Designing a nanobody against acetyl xylan esterase

The target is acetyl xylan esterase from Actinomycetes, possibly a single domain of it.

Target sequence: MSDAVIGKLADWIKEKNPEILELPEDLDIVETRTVTSLQFVEFLLYIEELRGSPIPADAMEIDSFRTLRSIADRHFAPTLATGE

Starting nanobody, the first reference: EVQLVESGGGLVQPGGSLTLSCAASGSISRILSMAWYRQAPGKKRELVAEINIFGLIDYMDSVKGRFTISRDNAKNSVYLQMNSLRAEDTAVYYCAAYDRPSLGSIMEHWGQGTLVTVSS

Structures and outcomes alike are computed, not measured, with each effect drawn from a comparison of predicted interfaces.

1. What happens with the replacement N52->F in the binder's CDR2? It is predicted to weaken binding. The asparagine hydrogen-bonds to both the side chain and the backbone of target S37 and rests against target V41. With phenylalanine, the binder cannot be placed reliably, so there are no new contacts to read. A bulky ring with no hydrogen-bonding group probably suits this polar spot poorly, and N52 stays.

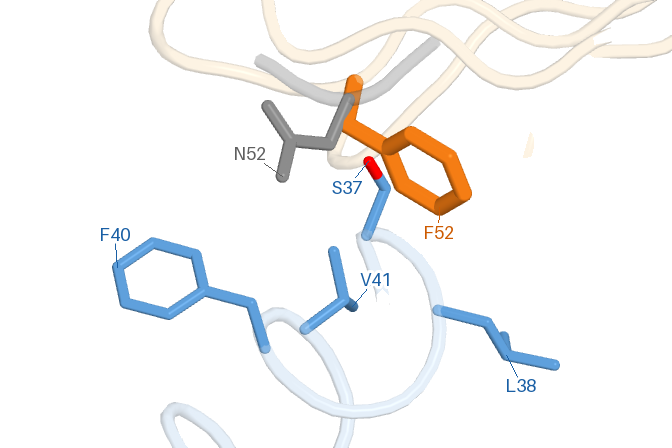
N52->F beside target S37, L38, F40 and V41, with the old side chain in gray, the new one in orange and target residues in blue. Here and below, any dashes link polar atoms that lie close in one sampled model; the discussion ignores those that don't recur across predictions.

2. How does R100->Y in CDR3 fare? Predicted binding is about the same. The arginine lies along target L45 and E48 and forms a salt bridge with E48, whereas the tyrosine sits against target V41 and L45. Binder L32 and I106 also lose touch with L45. The ring's new hydrophobic contact may roughly offset these losses, and the reference keeps its arginine.

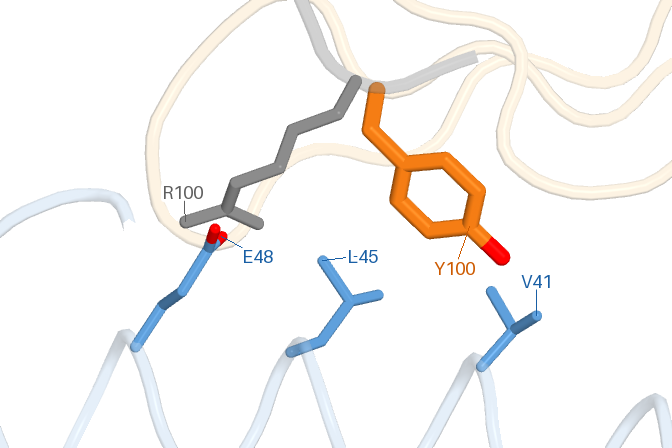
R100->Y with target V41, L45 and E48.

3. What about R30->V, over in CDR1? The calculation shows no real preference. The arginine only grazes target I55 and M60, and the shorter valine makes no lasting contact, so there seems to be little at stake in this pose. The reference is unchanged.

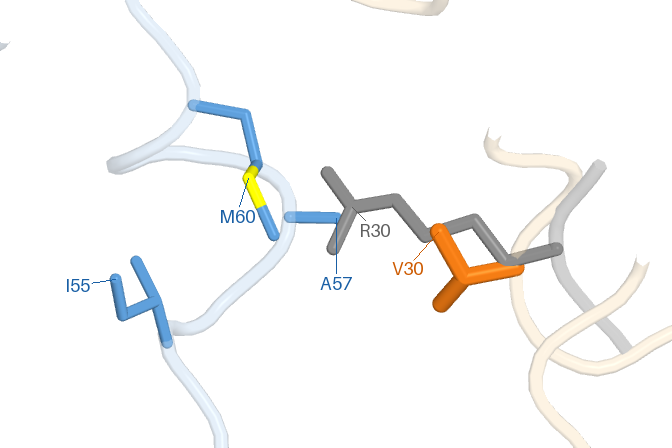
R30->V near target I55, A57 and M60.

4. Suppose the candidate carries E50->M in CDR2: what follows? The modelled interface holds level. The glutamate touches target S37 and L38, hydrogen-bonding to S37 and to the backbone of L38. Methionine still touches both but gives up the hydrogen bonds. Perhaps those bonds only just repay the cost of taking a charged group out of water. The replacement is not carried forward.

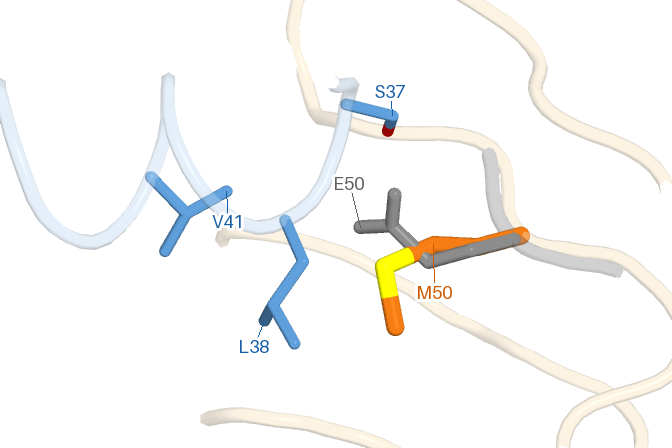
E50->M next to target S37, L38 and V41.

5. What does removing a hydroxyl from CDR3, through Y98->F, do? It leaves predicted binding essentially where it was. The tyrosine leans on target L38, while the phenylalanine has no persistent partner on the target. That contact therefore appears to contribute little, and the reference retains Y98.

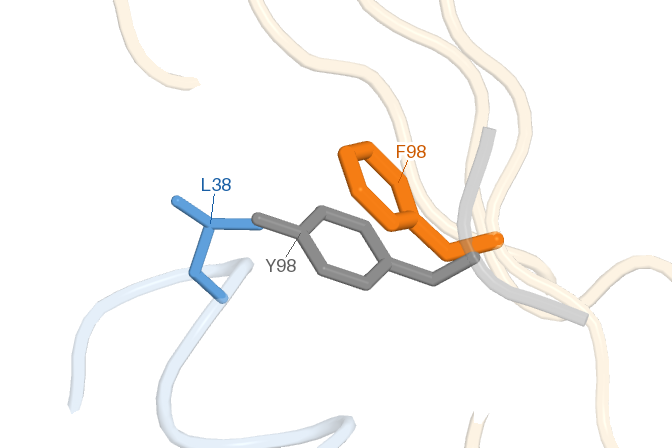
Y98->F alongside target L38.

6. How does the interface respond to D58->N in CDR2? The modelled interaction gets weaker. The aspartate sits against target T36 and S37 and hydrogen-bonds to the S37 backbone. Asparagine keeps that bond and the T36 contact but no longer fits closely against S37. Farther away, binder R100 loses its packing against target E48, and binder L103 parts from target G52. Since the two side chains are nearly the same size, the missing negative charge is a likely cause. D58 stays.

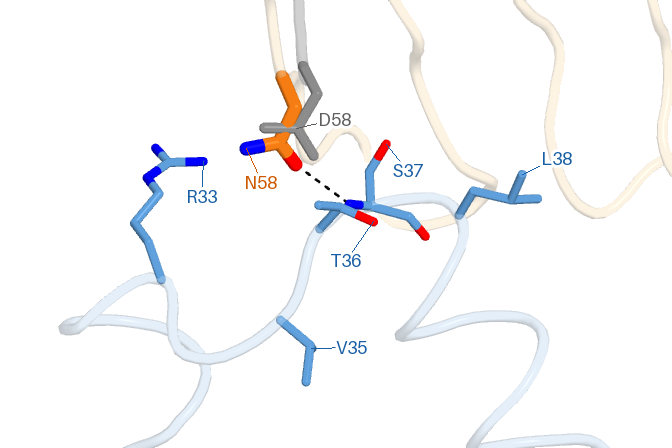
D58->N among target R33, V35, T36, S37 and L38.

7. And what if the same position takes an aromatic ring, D58->W? This candidate is disfavored by the calculation. Tryptophan merely brushes target S37, without the aspartate's backbone hydrogen bond or its contact with target T36. Binder E50 also loses its hydrogen bond to S37, binder N52 its bond to the S37 backbone, and binder L56 its contact with target V30. The large ring seems to unsettle the surrounding polar network, so the starting design remains the reference.

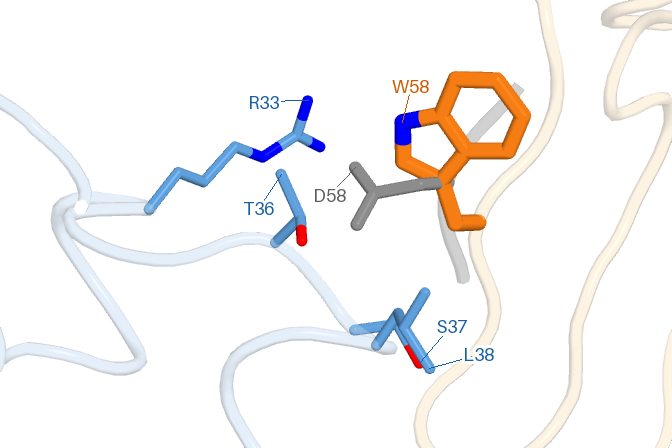
D58->W with target R33, T36, S37 and L38.

8. What comes of F54->L, also in CDR2? It is predicted to strengthen binding. The phenylalanine occupies a hydrophobic patch made of target F40, M60, I62 and F65, and leucine keeps all of these while adding target L44. Elsewhere, binder R30 gains a hydrogen bond to the backbone of target I55, and binder L56 trades target V30 for I62. A branched aliphatic side chain may settle into this patch more comfortably than a flat ring. This candidate becomes the reference.

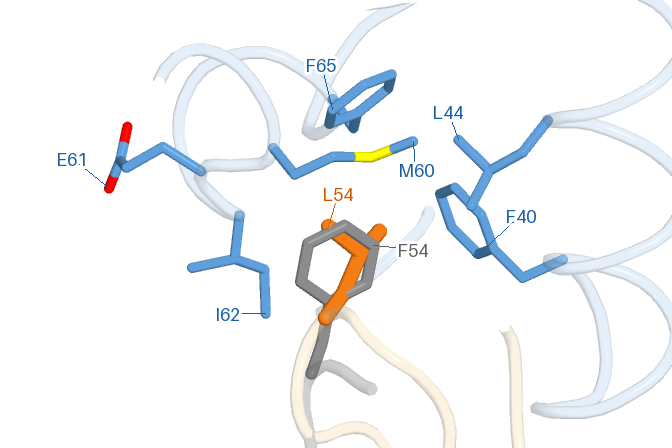
F54->L among target F40, L44, M60, I62 and F65.

9. Two positions along in CDR2, what is the effect of L56->Y? The modelled interface deteriorates. The leucine contacts target F40 and I62, and its backbone hydrogen-bonds to target S37. Tyrosine keeps F40 and that bond, leaves I62, and reaches target V30, R33 and V35, with a hydrogen bond to the V35 backbone. However, binder N52 loses its bond to the S37 side chain and its contact with target V41. The losses apparently outweigh the wider reach, and L56 stays.

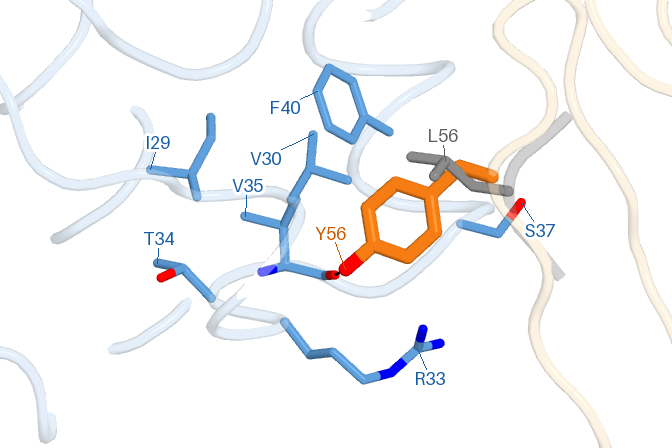
L56->Y beside target V30, R33, V35, S37 and F40.

10. What would you expect from P101->I in CDR3? The calculation favors it. Neither proline nor isoleucine makes steady contact with the target, and the visible changes are at binder R30, which gains contact with target A57 and loses a salt bridge it had with target E48. The contacts do not explain the result, although removing proline's backbone constraint might let the loop settle differently. I101 joins L54 in the new reference.

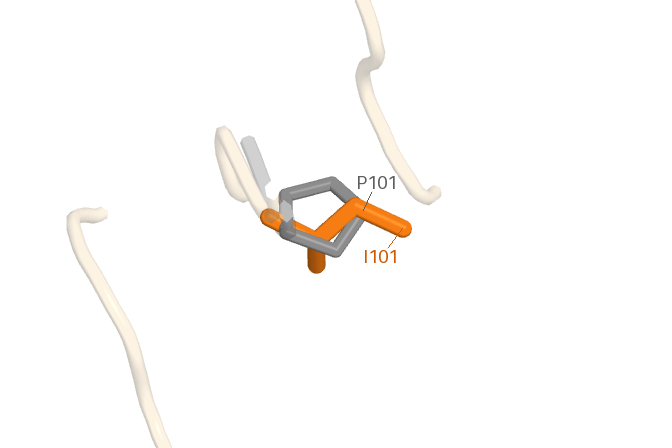
P101->I, with no target residue close enough to be drawn.

11. How does a candidate with G104->K in CDR3 compare? The replacement is predicted to impair binding. Glycine and lysine alike only skim target E49, so the added positive charge yields no salt bridge, while binder L54 loses contact with target I62. The local contacts offer no clear reason; possibly the loop relies on glycine's flexibility. The reference keeps G104.

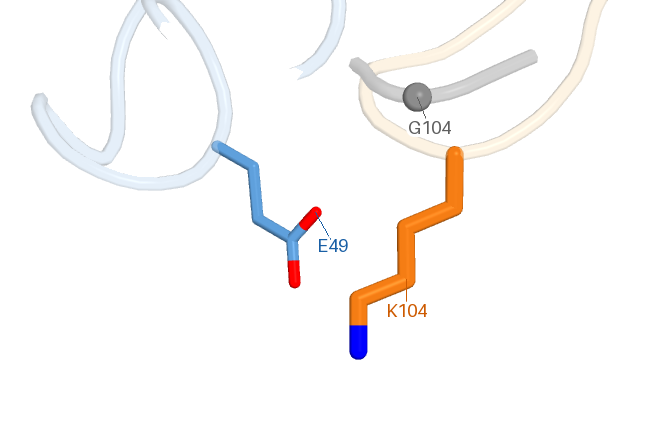
G104->K near target E49.

12. What happens when D58->R reverses a charge in CDR2? The modelled interaction gets much weaker. In the current reference, the aspartate forms a salt bridge with target R33, lies against target S37 and hydrogen-bonds to its backbone. Arginine retains only a glancing touch on S37. Binder E50 loses its packing against that serine, and the hydrogen bonds to its side chain from binder N52 and to the residue from the binder's L56 backbone disappear. Repulsion from R33, together with added bulk, plausibly disrupts the network. D58 is retained.

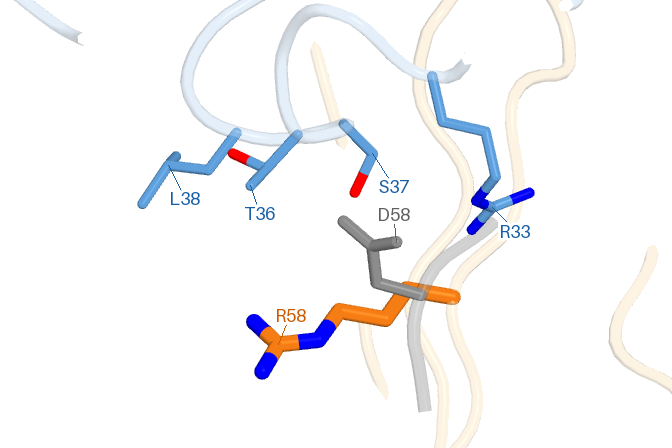
D58->R with target R33, T36, S37 and L38.

13. Where does L56->F in CDR2 lead? It is predicted to weaken binding. Phenylalanine preserves the leucine's contacts with target F40 and I62 and its backbone hydrogen bond to target S37, and adds packing against target V30 and S37. Yet binder L54 loses target I62. As with tyrosine, a ring here gains contacts while a neighbor gives some up, which suggests crowding. Leucine remains in the reference.

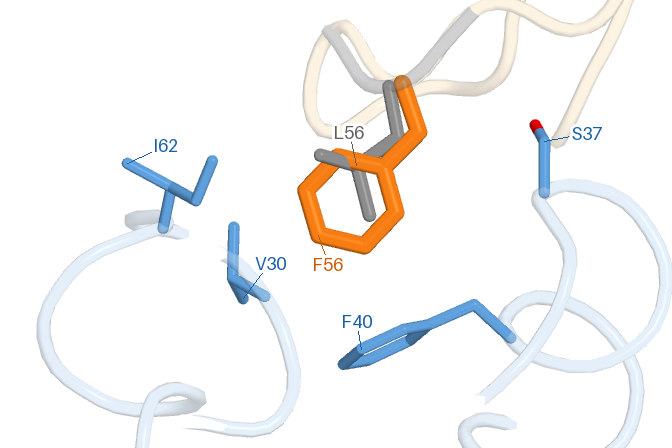
L56->F among target V30, S37, F40 and I62.

14. What does R100->Y do now that the reference carries L54 and I101? This time it is disfavored by the calculation. The CDR3 arginine contacts target L45 and forms a salt bridge with target E48, whereas tyrosine scarcely reaches target E48 and P54. Binder L103 loses target E48 and G52, and binder R30 exchanges its contact with target A57 for a salt bridge to E48. In candidate 2 the ring lay against target V41 and L45, and the absence of that compensation may explain the difference. R100 stays.

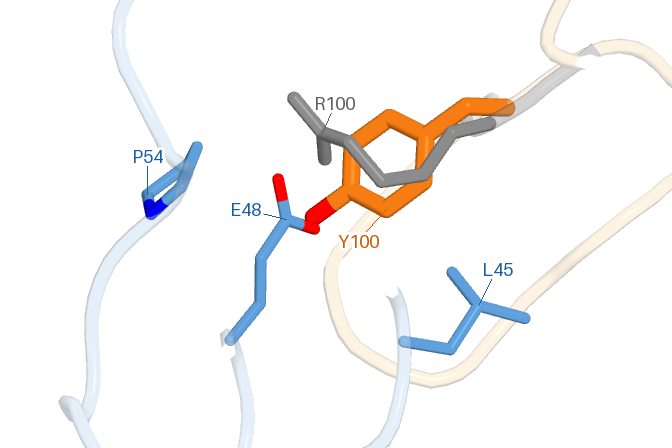
R100->Y near target L45, E48 and P54.

15. How does the CDR2 replacement L54->T turn out? The modelled interface deteriorates sharply. Threonine still touches target F40, I62 and F65 but lacks the leucine's contacts with target L44 and M60. Binder L56 shifts its packing from target I62 to S37, and binder E50 gains a hydrogen bond to the backbone of target L38. A short, partly polar side chain probably leaves the hydrophobic patch underfilled. The reference keeps L54.

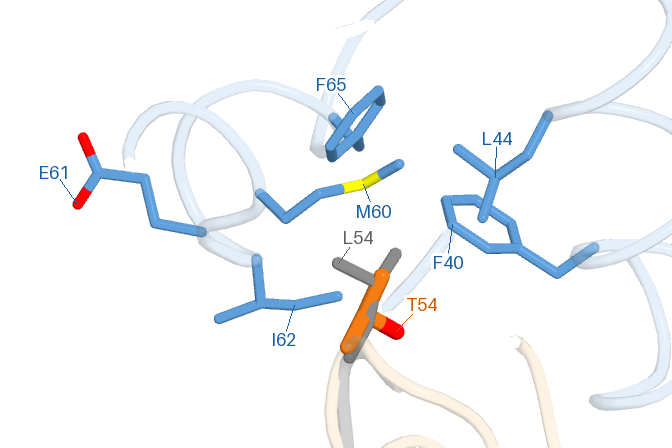
L54->T among target F40, L44, M60, I62 and F65.

16. What results from shortening an acidic side chain in CDR2, with E50->D? It is predicted to improve binding. Like the glutamate, aspartate hydrogen-bonds to target S37 and touches target L38, though it no longer presses against S37. No new contact accounts for the gain. Given that methionine made no difference earlier, the shorter side chain may simply make the hydrogen bond with less strain or crowding. D50 is carried into the reference.

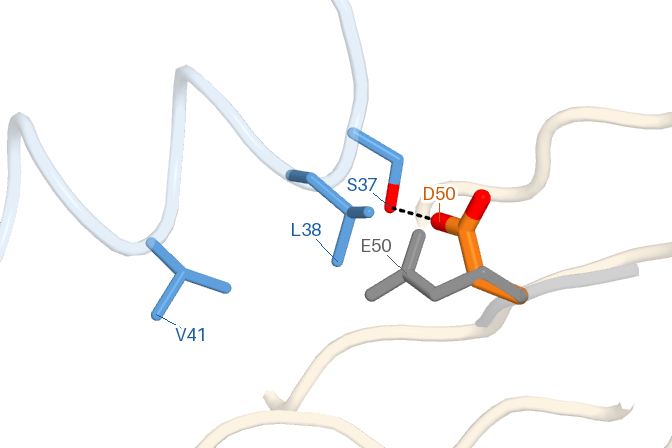
E50->D next to target S37, L38 and V41.

17. What does moving a side-chain branch, through L103->I in CDR3, bring? The modelled interaction is about as strong as before. Leucine lies across target E48, G52, S53 and P54, and isoleucine covers the same stretch with E49 in place of G52. This surface seems to accept either shape, and the reference keeps L103.

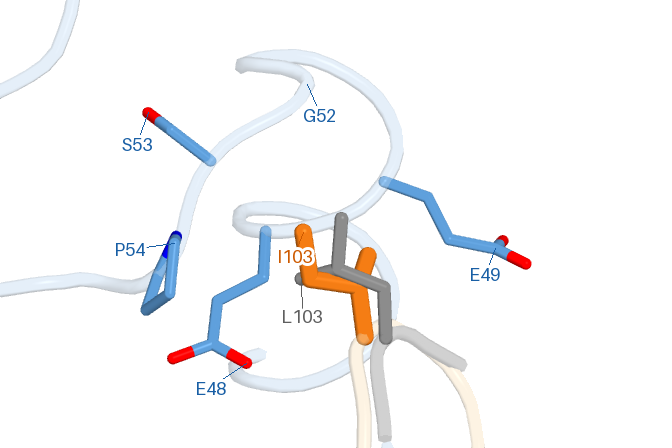
L103->I along target E48, E49, G52, S53 and P54.

The best design overall is candidate 16, which combines E50->D, F54->L and P101->I. The calculation strongly favors it over the starting nanobody, and its interface is predicted with confidence.

Final sequence: EVQLVESGGGLVQPGGSLTLSCAASGSISRILSMAWYRQAPGKKRELVADINILGLIDYMDSVKGRFTISRDNAKNSVYLQMNSLRAEDTAVYYCAAYDRISLGSIMEHWGQGTLVTVSS

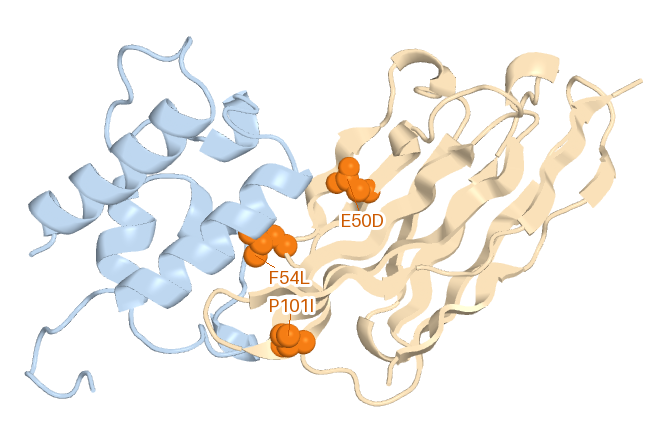
The whole final complex, with the target in pale blue, the binder in pale orange and the side chains that differ from the start as orange spheres.

What, then, does this target want from a binder? The predictions favor an interface carried mainly by CDR2. Its polar part gathers around target S37 and does best with short hydrogen-bonding side chains: binder D50, N52 and D58, the last also pairing with target R33. Its hydrophobic part does best with leucines, binder L54 in the patch of target F40, L44, M60, I62 and F65, and binder L56 beside it against target V30, F40 and I62.

In CDR3, the predictions favor keeping binder R100 paired with target E48, glycine at 104, and isoleucine over proline at 101, while 103 accepts leucine or isoleucine. Binder L32 and I106 add hydrophobic contact with target L45, though neither is varied here.

The calculation argues most strongly against arginine at binder position 58 and a small polar residue such as threonine at 54. It also disfavors a neutral amide at 58, aromatic rings at 52, 56 and 58, lysine at 104 and, once L54 and I101 are present, tyrosine at 100.